# Fitting a nanobody to the acyl carrier protein AcpK

A surface that mixes oily and charged side chains poses a double problem: a binder must cover the nonpolar patches without stripping water from charges it cannot pair. This site on AcpK, a bacterial acyl carrier protein of polyketide biosynthesis, is such a surface, formed by helices and a neighbouring loop.

Target sequence: MKREEILPLIHEAIVEVLPELDGHDFQETDSLDALGANSMDRAEIVMIVLEAMNLEIPLVDTFGPQNLGELARHLADKTAVAR

Starting nanobody: EVQLVESGGGLVQPGGSLRLSCTASGMTYSIISMGWYRQAPGNQRELAATINFEGITNYADSVKGRFTISRDKNTVYLQMNSLKPEDTAVYYCHLLLLLGRRNTVDYWGQGTQVTVSS

A model of the two together, with the target as the first chain:
């Protein structure tokens, strides 16, 4: 799955967990923390995205990205490795 | 089902070191936090150290600077340095899973005795 396909999934998941962001103009440089997601929100957002991707990896393996663009690229790389 | 395998406890002299480990198996893909709580005789179980899926650590004030928690996949390690008699306790591995939207469940290990005595 390519990062361009994953970005919309991330945006949808953010709005599901933080509905006040519906209609927000998300940038690849946005961070979940700066958008108002606490640590539980971030875990929930990532879980929703992983489910939408049908990707079964540990949440800890999603750690590292500093923004939405990096998160999408990181998850795209995981689809190339995960079986 | 989730299983926790703990190791690394024992008897040590004051100033010594021990390293605890805890490996989780089963439905572990949604682990949001792992770590240890400890319980001394006559006391309630208290936080010692935790690490979340983002690598954020949380330590009890009484162990800061002496204990270091780290994680490798489904295994968490607690390096305990400069041990004191007051660190004597049963150390329980703790695991927090996210099952769904705002739905968590926790699991506890069997406990590992750490005794610091001269």
């Amino acid at each position: 799955m390519k990062r361009e396909e994953i970005l919309p999934l991330i945006h949808e998941a953010i709005v599901e967990v933080l509905p006040e962001l519906d209609g927000h103009d998300f940038q690849e440089t946005d961070s979940l923390d700066a958008l108002g997601a606490n640590s539980m929100d971030r875990a929930e957002i990532v879980m929703i995205v992983l489910e939408a991707m049908n990707l079964e990896i540990p949440l800890v393996d999603t750690f590292g990205p500093q923004n939405l663009g990096e998160l999408a690229r990181h998850l795209a790389d995981k689809t190339a490795v995960a079986r | 089902e989730v299983q926790l395998v703990e190791s690394g406890g024992g008897l040590v002299q004051p100033g010594g070191s021990l390293r605890l480990s805890c490996t989780a198996s089963g439905m572990t893909y949604s682990i949001i936090s792992m770590g240890w709580y400890r319980q001394a005789p006559g006391n309630q179980r208290e936080l010692a150290a935790t690490i979340n899926f983002e690598g954020i650590t949380n330590y009890a004030d009484s162990v800061k600077g002496r204990f270091t928690i780290s994680r490798d996949k489904n295994t968490v390690y607690l390096q305990m340095n400069s041990l004191k008699p007051e660190d004597t306790a049963v150390y329980y591995c703790h695991l927090l899973l996210l099952l769904g939207r705002r739905n968590t469940v926790d699991y506890w290990g069997q406990g590992t005795q750490v005794t610091v005595s001269s």

All structures and effects on binding here are computed, not measured. Numbering is sequential along each chain, not by an antibody scheme. Substitutions are always in the binder, and AcpK residues are marked as the target's. Each variant is compared with the parent, the best design up to that point.

## The three binding loops

Variant 1 combines G55I in CDR2 with L98F and R101K in CDR3. G55 has no steady contact, L98 lies against target A43, E44 and M47, and R101 reaches target E16, V17 and E44. Would you predict stronger or weaker binding?

Result: Weaker. The model cannot place the variant reliably, so contacts offer no explanation.

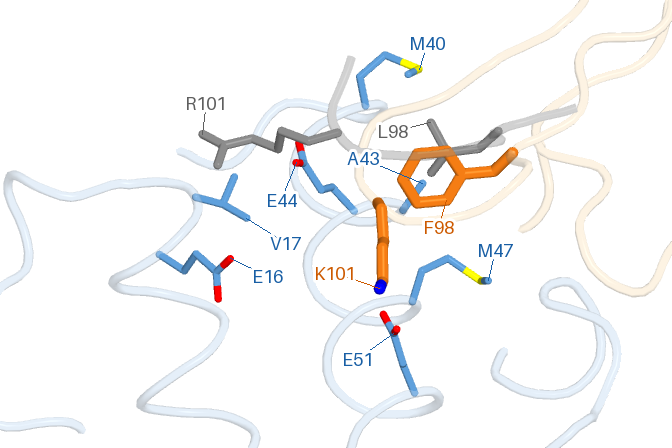
L98F and R101K near target E16, E44 and M47, with old side chains gray, new ones orange and target residues blue. In every panel, a dashed line is a polar contact in that particular model; the discussion ignores those that don't recur across predictions.

Variant 2 pairs L98F with F53I, replacing a CDR2 ring that rests on target A43, L59 and V60. Is it predicted to bind less well than the parent?

Result: Yes, far less well, with no trustworthy pose. Isoleucine may cover this patch poorly, but L98F could also be responsible.

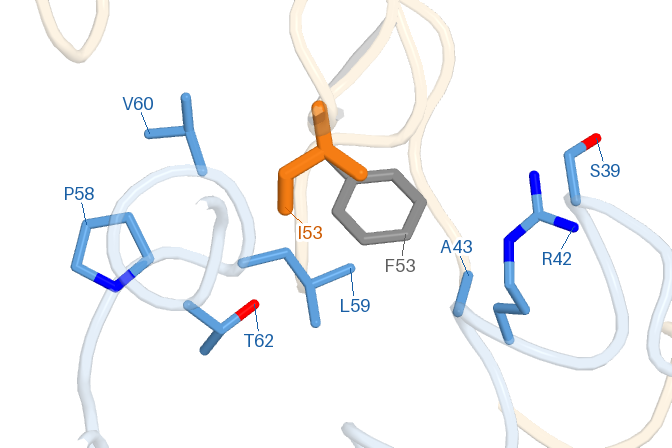
F53I, laid onto the parent's pose, near target A43, L59 and V60.

Variant 3 carries Y29R, I32A and F53M. In CDR1, Y29 touches target I57 and hydrogen-bonds backbone to backbone with target L59, while I32 meets target M40. Is the set deleterious to predicted binding?

Result: Yes, severely. No dependable pose emerges, and three packing residues have changed at once, so none can be singled out.

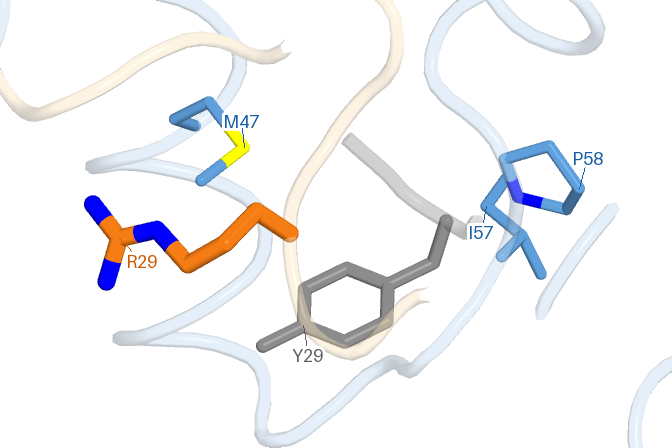
Y29R, laid onto the parent's pose, near target I57 and P58.

## CDR1 and CDR2 beside the target's loop

Variant 4 makes only F53W, enlarging the ring on target A43, L59 and V60. Should the model favor stronger or weaker binding?

Result: Stronger, and it becomes the parent. W53 keeps target A43 and L59 and trades V60 for R42 and F63, while binder N52 gains a hydrogen bond to target S39. The broader indole probably spans the gap between helix and loop better.

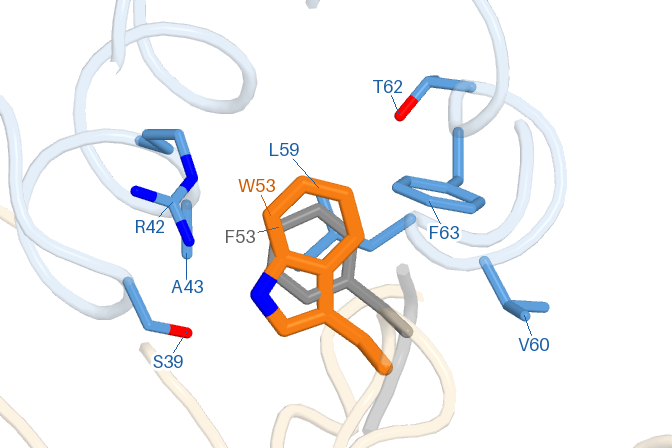
F53W among target R42, A43, L59 and F63.

Variant 5 shrinks two CDR1 residues through Y29N and I32V. Y29 lies along target E56 and I57, and I32 against target M40. Would you expect it to bind less well?

Result: No, it is predicted to bind better, and both substitutions are kept. N29 touches target I57 and P58 and retains the backbone bond, while V32 still meets target M40. Binder W53 gains a hydrogen bond to the target's S39 backbone, and L98 reaches target M40. Together, the smaller residues may let the loops settle.

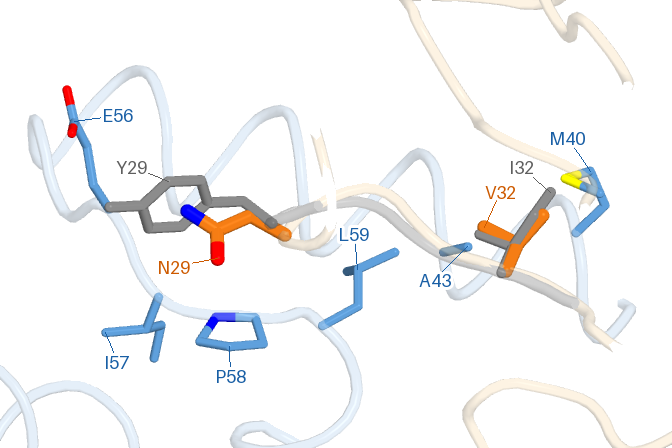
Y29N and I32V near target M40, I57, P58 and L59.

Variant 6 introduces T28V in CDR1 and I56T and T57E in CDR2. Of the old residues, only I56 even grazes the target, at R42. Is this deleterious in the model?

Result: No, it is advantageous, and all three carry forward. None of the new residues makes steady contact, and binder L98 loses target M40, so the contacts do not explain the gain.

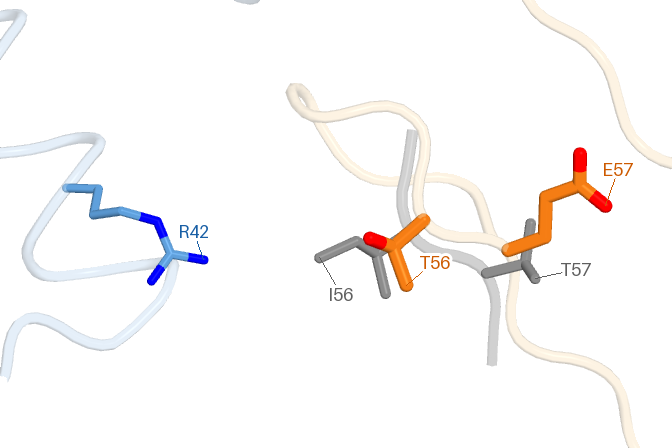
I56T and T57E near target R42.

## The central helix and its flanks

Variant 7 makes L98A alone, trimming the leucine that covers target A43, E44 and M47. Is the predicted binding stronger or weaker?

Result: Weaker. A98 reaches only target M47. Binder R101 also loses target E16 and V17, although R102 gains a bond to the V17 backbone. Leucine probably both covers the helix and positions CDR3.

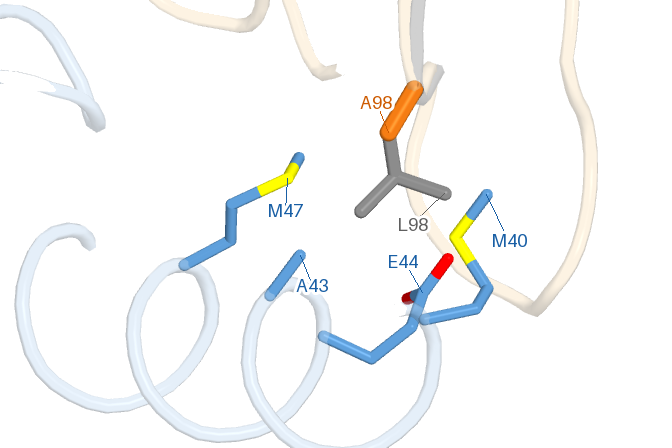
L98A facing target A43, E44 and M47.

Variant 8 combines W53F, L96N and L98F. W53 spans target R42 to F63, L96 brushes target M40, and L98 sits on the helix. Is it expected to bind less well?

Result: Yes, much less well. F53 exchanges target F63 for V60, F98 exchanges target A43 for M40, and N96 still brushes M40. Binder N52 and E54 lose their bonds to target S39, and R101 its bond to the target's E16 backbone. Undoing the favorable tryptophan likely contributes.

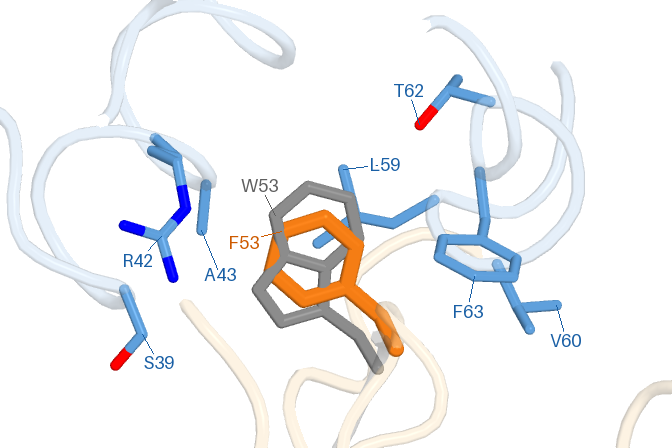
W53F near target S39, R42, V60 and F63.

Variant 9 carries N29E and S30T. N29 lies against target I57 and P58, and S30 against target M47. Is the pair deleterious to modelled binding?

Result: Yes. T30 keeps target M47, and E29 keeps the backbone bond but loses target I57. A carboxylate near target E56 may be unwelcome, though the two changes are not separated.

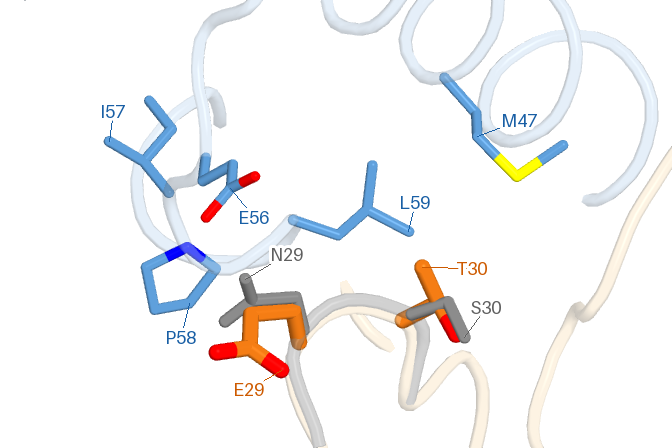
N29E and S30T near target M47, E56, I57 and P58.

Variant 10 makes V32L, N52D and E57T. V32 touches target M40, N52 hydrogen-bonds to target S39, and binder E57 has no steady partner. Would you forecast stronger or weaker binding?

Result: Weaker. Both contacts survive, and binder W53 even adds a bond to target S39, leaving the loss unexplained. Partly burying an aspartate is one possible cost.

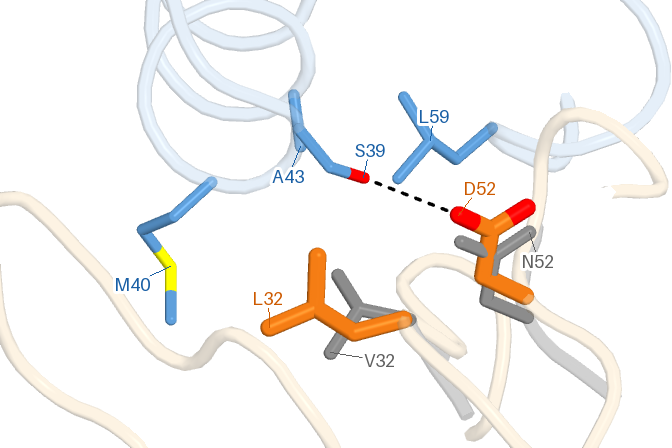
V32L and N52D near target S39 and M40.

## CDR3 and the acidic patch

Variant 11 combines G100V, R101K and R102Y. G100 has no steady contact, R101 forms a salt bridge with target E44, and R102 pairs with target D41 and E44. Is it predicted to bind less well?

Result: Yes. V100 skims target E44, K101 shifts its salt bridge to target E16, and Y102 touches target M40 and hydrogen-bonds to D41. Losing R102's charge or glycine's flexibility could be the cost.

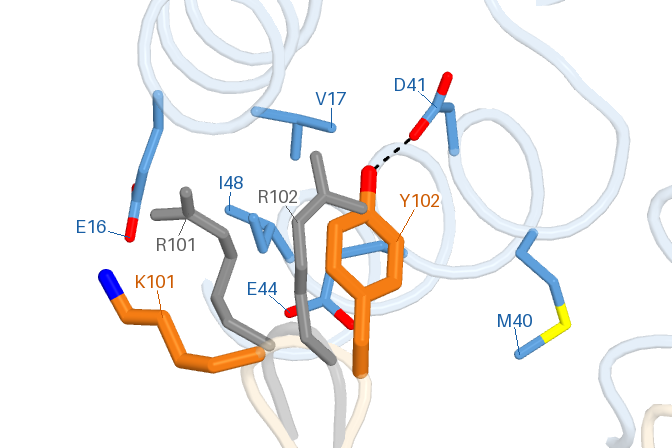
R101K and R102Y near target E16, M40, D41 and E44.

Variant 12 makes R101M alone. Besides its salt bridge, R101 bonds to the target's E16 backbone and lies along E16 and V17. Is this deleterious to predicted binding?

Result: No, it is neutral, and the parent stays. M101 keeps the packing on target E16 and V17 without either polar bond. The long hydrocarbon stem may matter more than the charge.

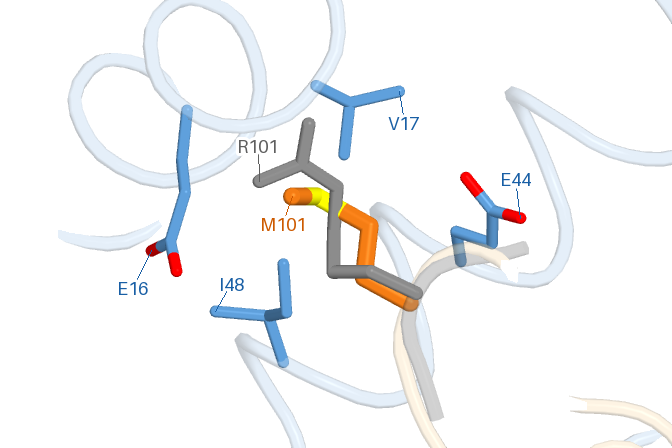
R101M near target E16, V17 and E44.

## Across the helix face

Variant 13 pairs S30I with W53L. S30 meets target M47, while W53 covers target R42, A43, L59 and F63. Is the computed binding stronger or weaker?

Result: Far weaker. I30 keeps target M47, but L53 leaves the helix residues R42 and A43 and touches only target L59, V60 and F63. Binder E54 loses its bond to target S39, and R101 its salt bridge. Leucine is probably too small to span the site.

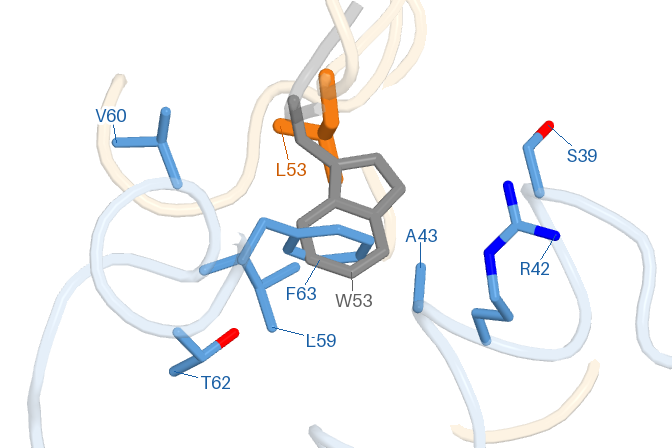
W53L near target R42, A43, L59, V60 and F63.

Variant 14 carries N29S, L98F and R101Y, altering contacts with target I57 and P58, the central helix, and target E16 and V17, respectively. Would it bind less well in the model?

Result: Yes, by a wide margin. S29 retains only its backbone bond, F98 again trades target A43 for M40, and Y101 only hydrogen-bonds to target E16. Every variant containing L98F has lost ground, suggesting that a ring fits poorly there, although it is never tested alone.

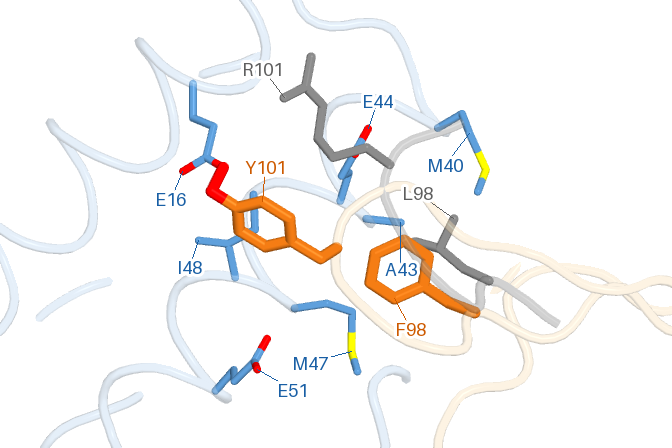
L98F and R101Y near target E16, M40, E44 and M47.

Variant 15 makes E54V, G100S and R101Y. E54 bonds to target S39, pairs with R42 and touches F63. G100 has no steady partner, and R101 lies at the acidic patch. Is the set expected to be deleterious?

Result: Yes, strongly. V54 keeps only target F63, S100 grazes target M47, and binder S30 loses M47. Y101 packs widely, from target E16 to I48, so the loss of E54's polar bonds is a plausible cause, though not an isolated one.

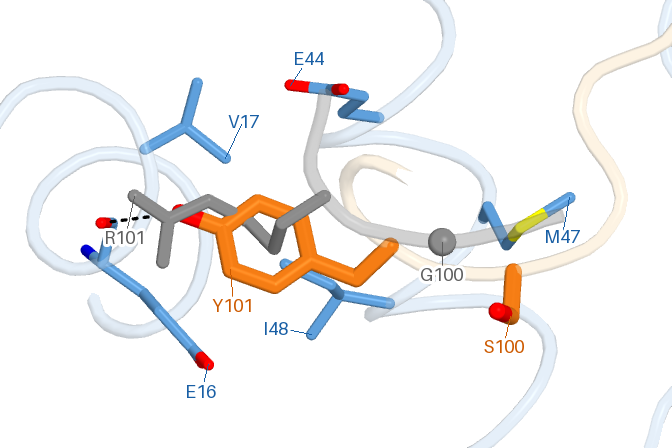
R101Y and G100S near target E16, V17, E44, M47 and I48.

## The rim of the interface

Variant 16 combines S30L, I31M and N103K. S30 touches target M47, I31 brushes target L59, and N103 makes no steady contact. Would you predict stronger or weaker binding?

Result: Stronger, and this is the new parent. L30 rests on target M47, M31 skims target L59 and V60, and K103 stays free. Binder W53 gains a bond to target S39. Leucine may suit the oily methionine better than serine does, but the credit belongs to the set.

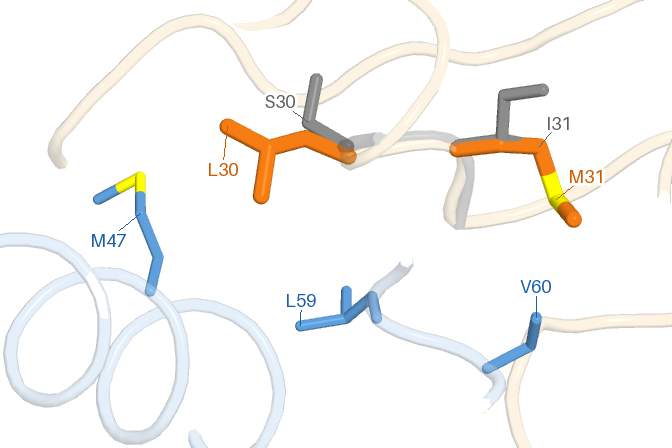
S30L and I31M near target M47, L59 and V60.

Variant 17 carries N29S, L96S and R101I. N29 touches target I57 and P58, L96 brushes target M40, and R101 pairs with target E44. Is it predicted to bind less well?

Result: No, about as well, and the parent is retained. S29 keeps just the backbone bond, S96 has no steady contact, and I101 lies against target E16, V17 and I48. Nonpolar packing again appears able to replace R101's salt bridge.

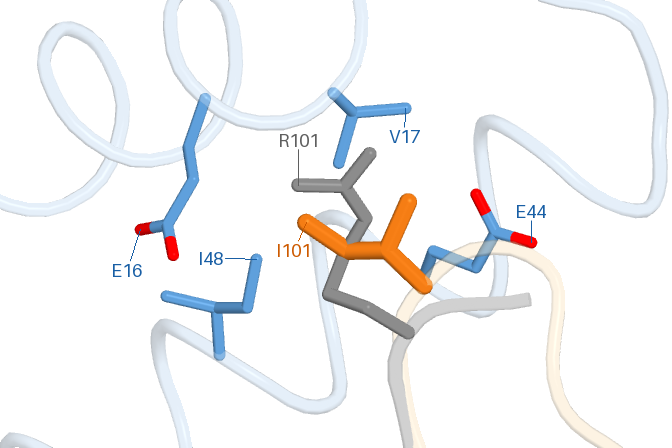
R101I near target E16, V17, E44 and I48.

Variant 18 pairs N52R with R102G. N52 hydrogen-bonds to target S39, and R102 makes a backbone-mediated hydrogen bond with target E44. Is this deleterious in the prediction?

Result: Yes, severely, and no reliable pose is found. Arginine may crowd target S39, or glycine may loosen CDR3.

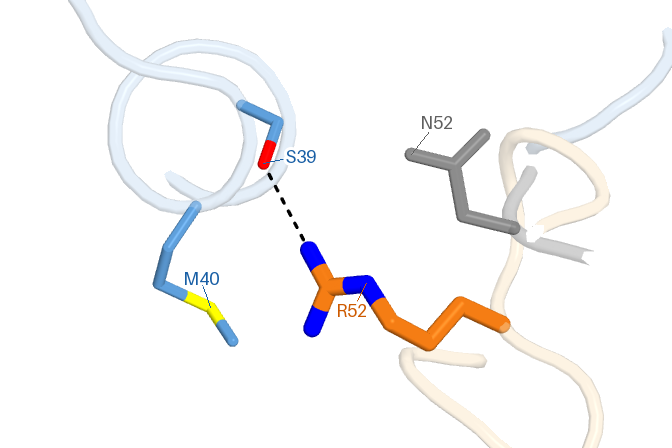
N52R near target S39 and M40.

Variant 19 makes only N29L, where asparagine touches target I57 and P58 and shares a backbone bond with target L59. Is the modelled binding stronger or weaker?

Result: Far weaker, with no credible pose to explain why. Size alone is an unlikely reason, since the starting design accommodates tyrosine here.

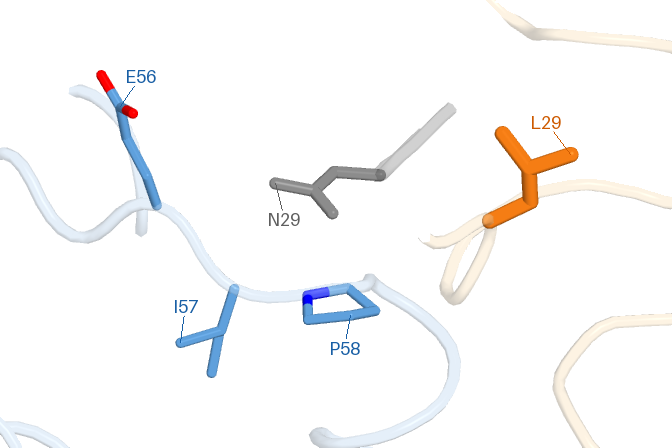
N29L, laid onto the parent's pose, near target E56, I57 and P58.

## The complex as a whole

The best design is variant 16, which has a confidently modelled interface and is predicted to bind far better than the start. It carries T28V, Y29N, S30L, I31M, I32V, F53W, I56T, T57E and N103K.

Final nanobody: EVQLVESGGGLVQPGGSLRLSCTASGMVNLMVSMGWYRQAPGNQRELAATINWEGTENYADSVKGRFTISRDKNTVYLQMNSLKPEDTAVYYCHLLLLLGRRKTVDYWGQGTQVTVSS

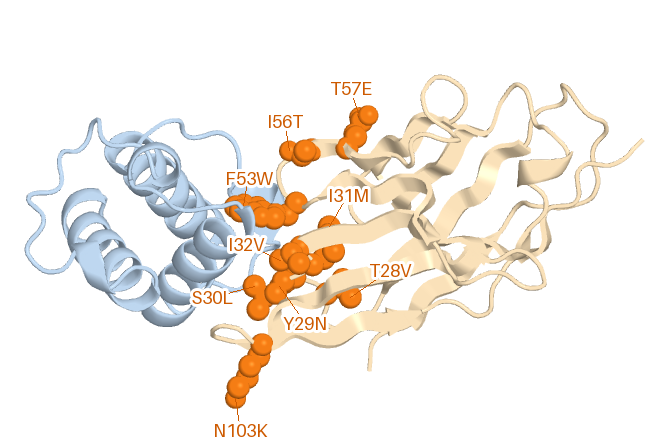
The whole final complex, with the target pale blue, the binder pale orange and side chains that differ from the start as orange spheres.

The predictions favor tryptophan at binder position 53, spanning target R42, A43, L59 and F63. Beside it, polar N52 and E54 hydrogen-bond to target S39, and E54 pairs with target R42. Leucine at 98 covers target A43, E44 and M47, and leucine at 30 also meets M47. Position 29 holds a backbone bond to target L59, with asparagine favored and serine tolerated in one combination. Position 101 accepts arginine or a nonpolar chain such as methionine against target V17, while R102 is best kept near target E44.

The clearest substitutions to avoid, each unfavorable alone in the model, are leucine at 29 and alanine at 98. Evidence from combinations also argues against aliphatic residues at 53, phenylalanine at 98, charged residues at 29 or 52, lysine or tyrosine at 101, and removing the charge at 54 or 102.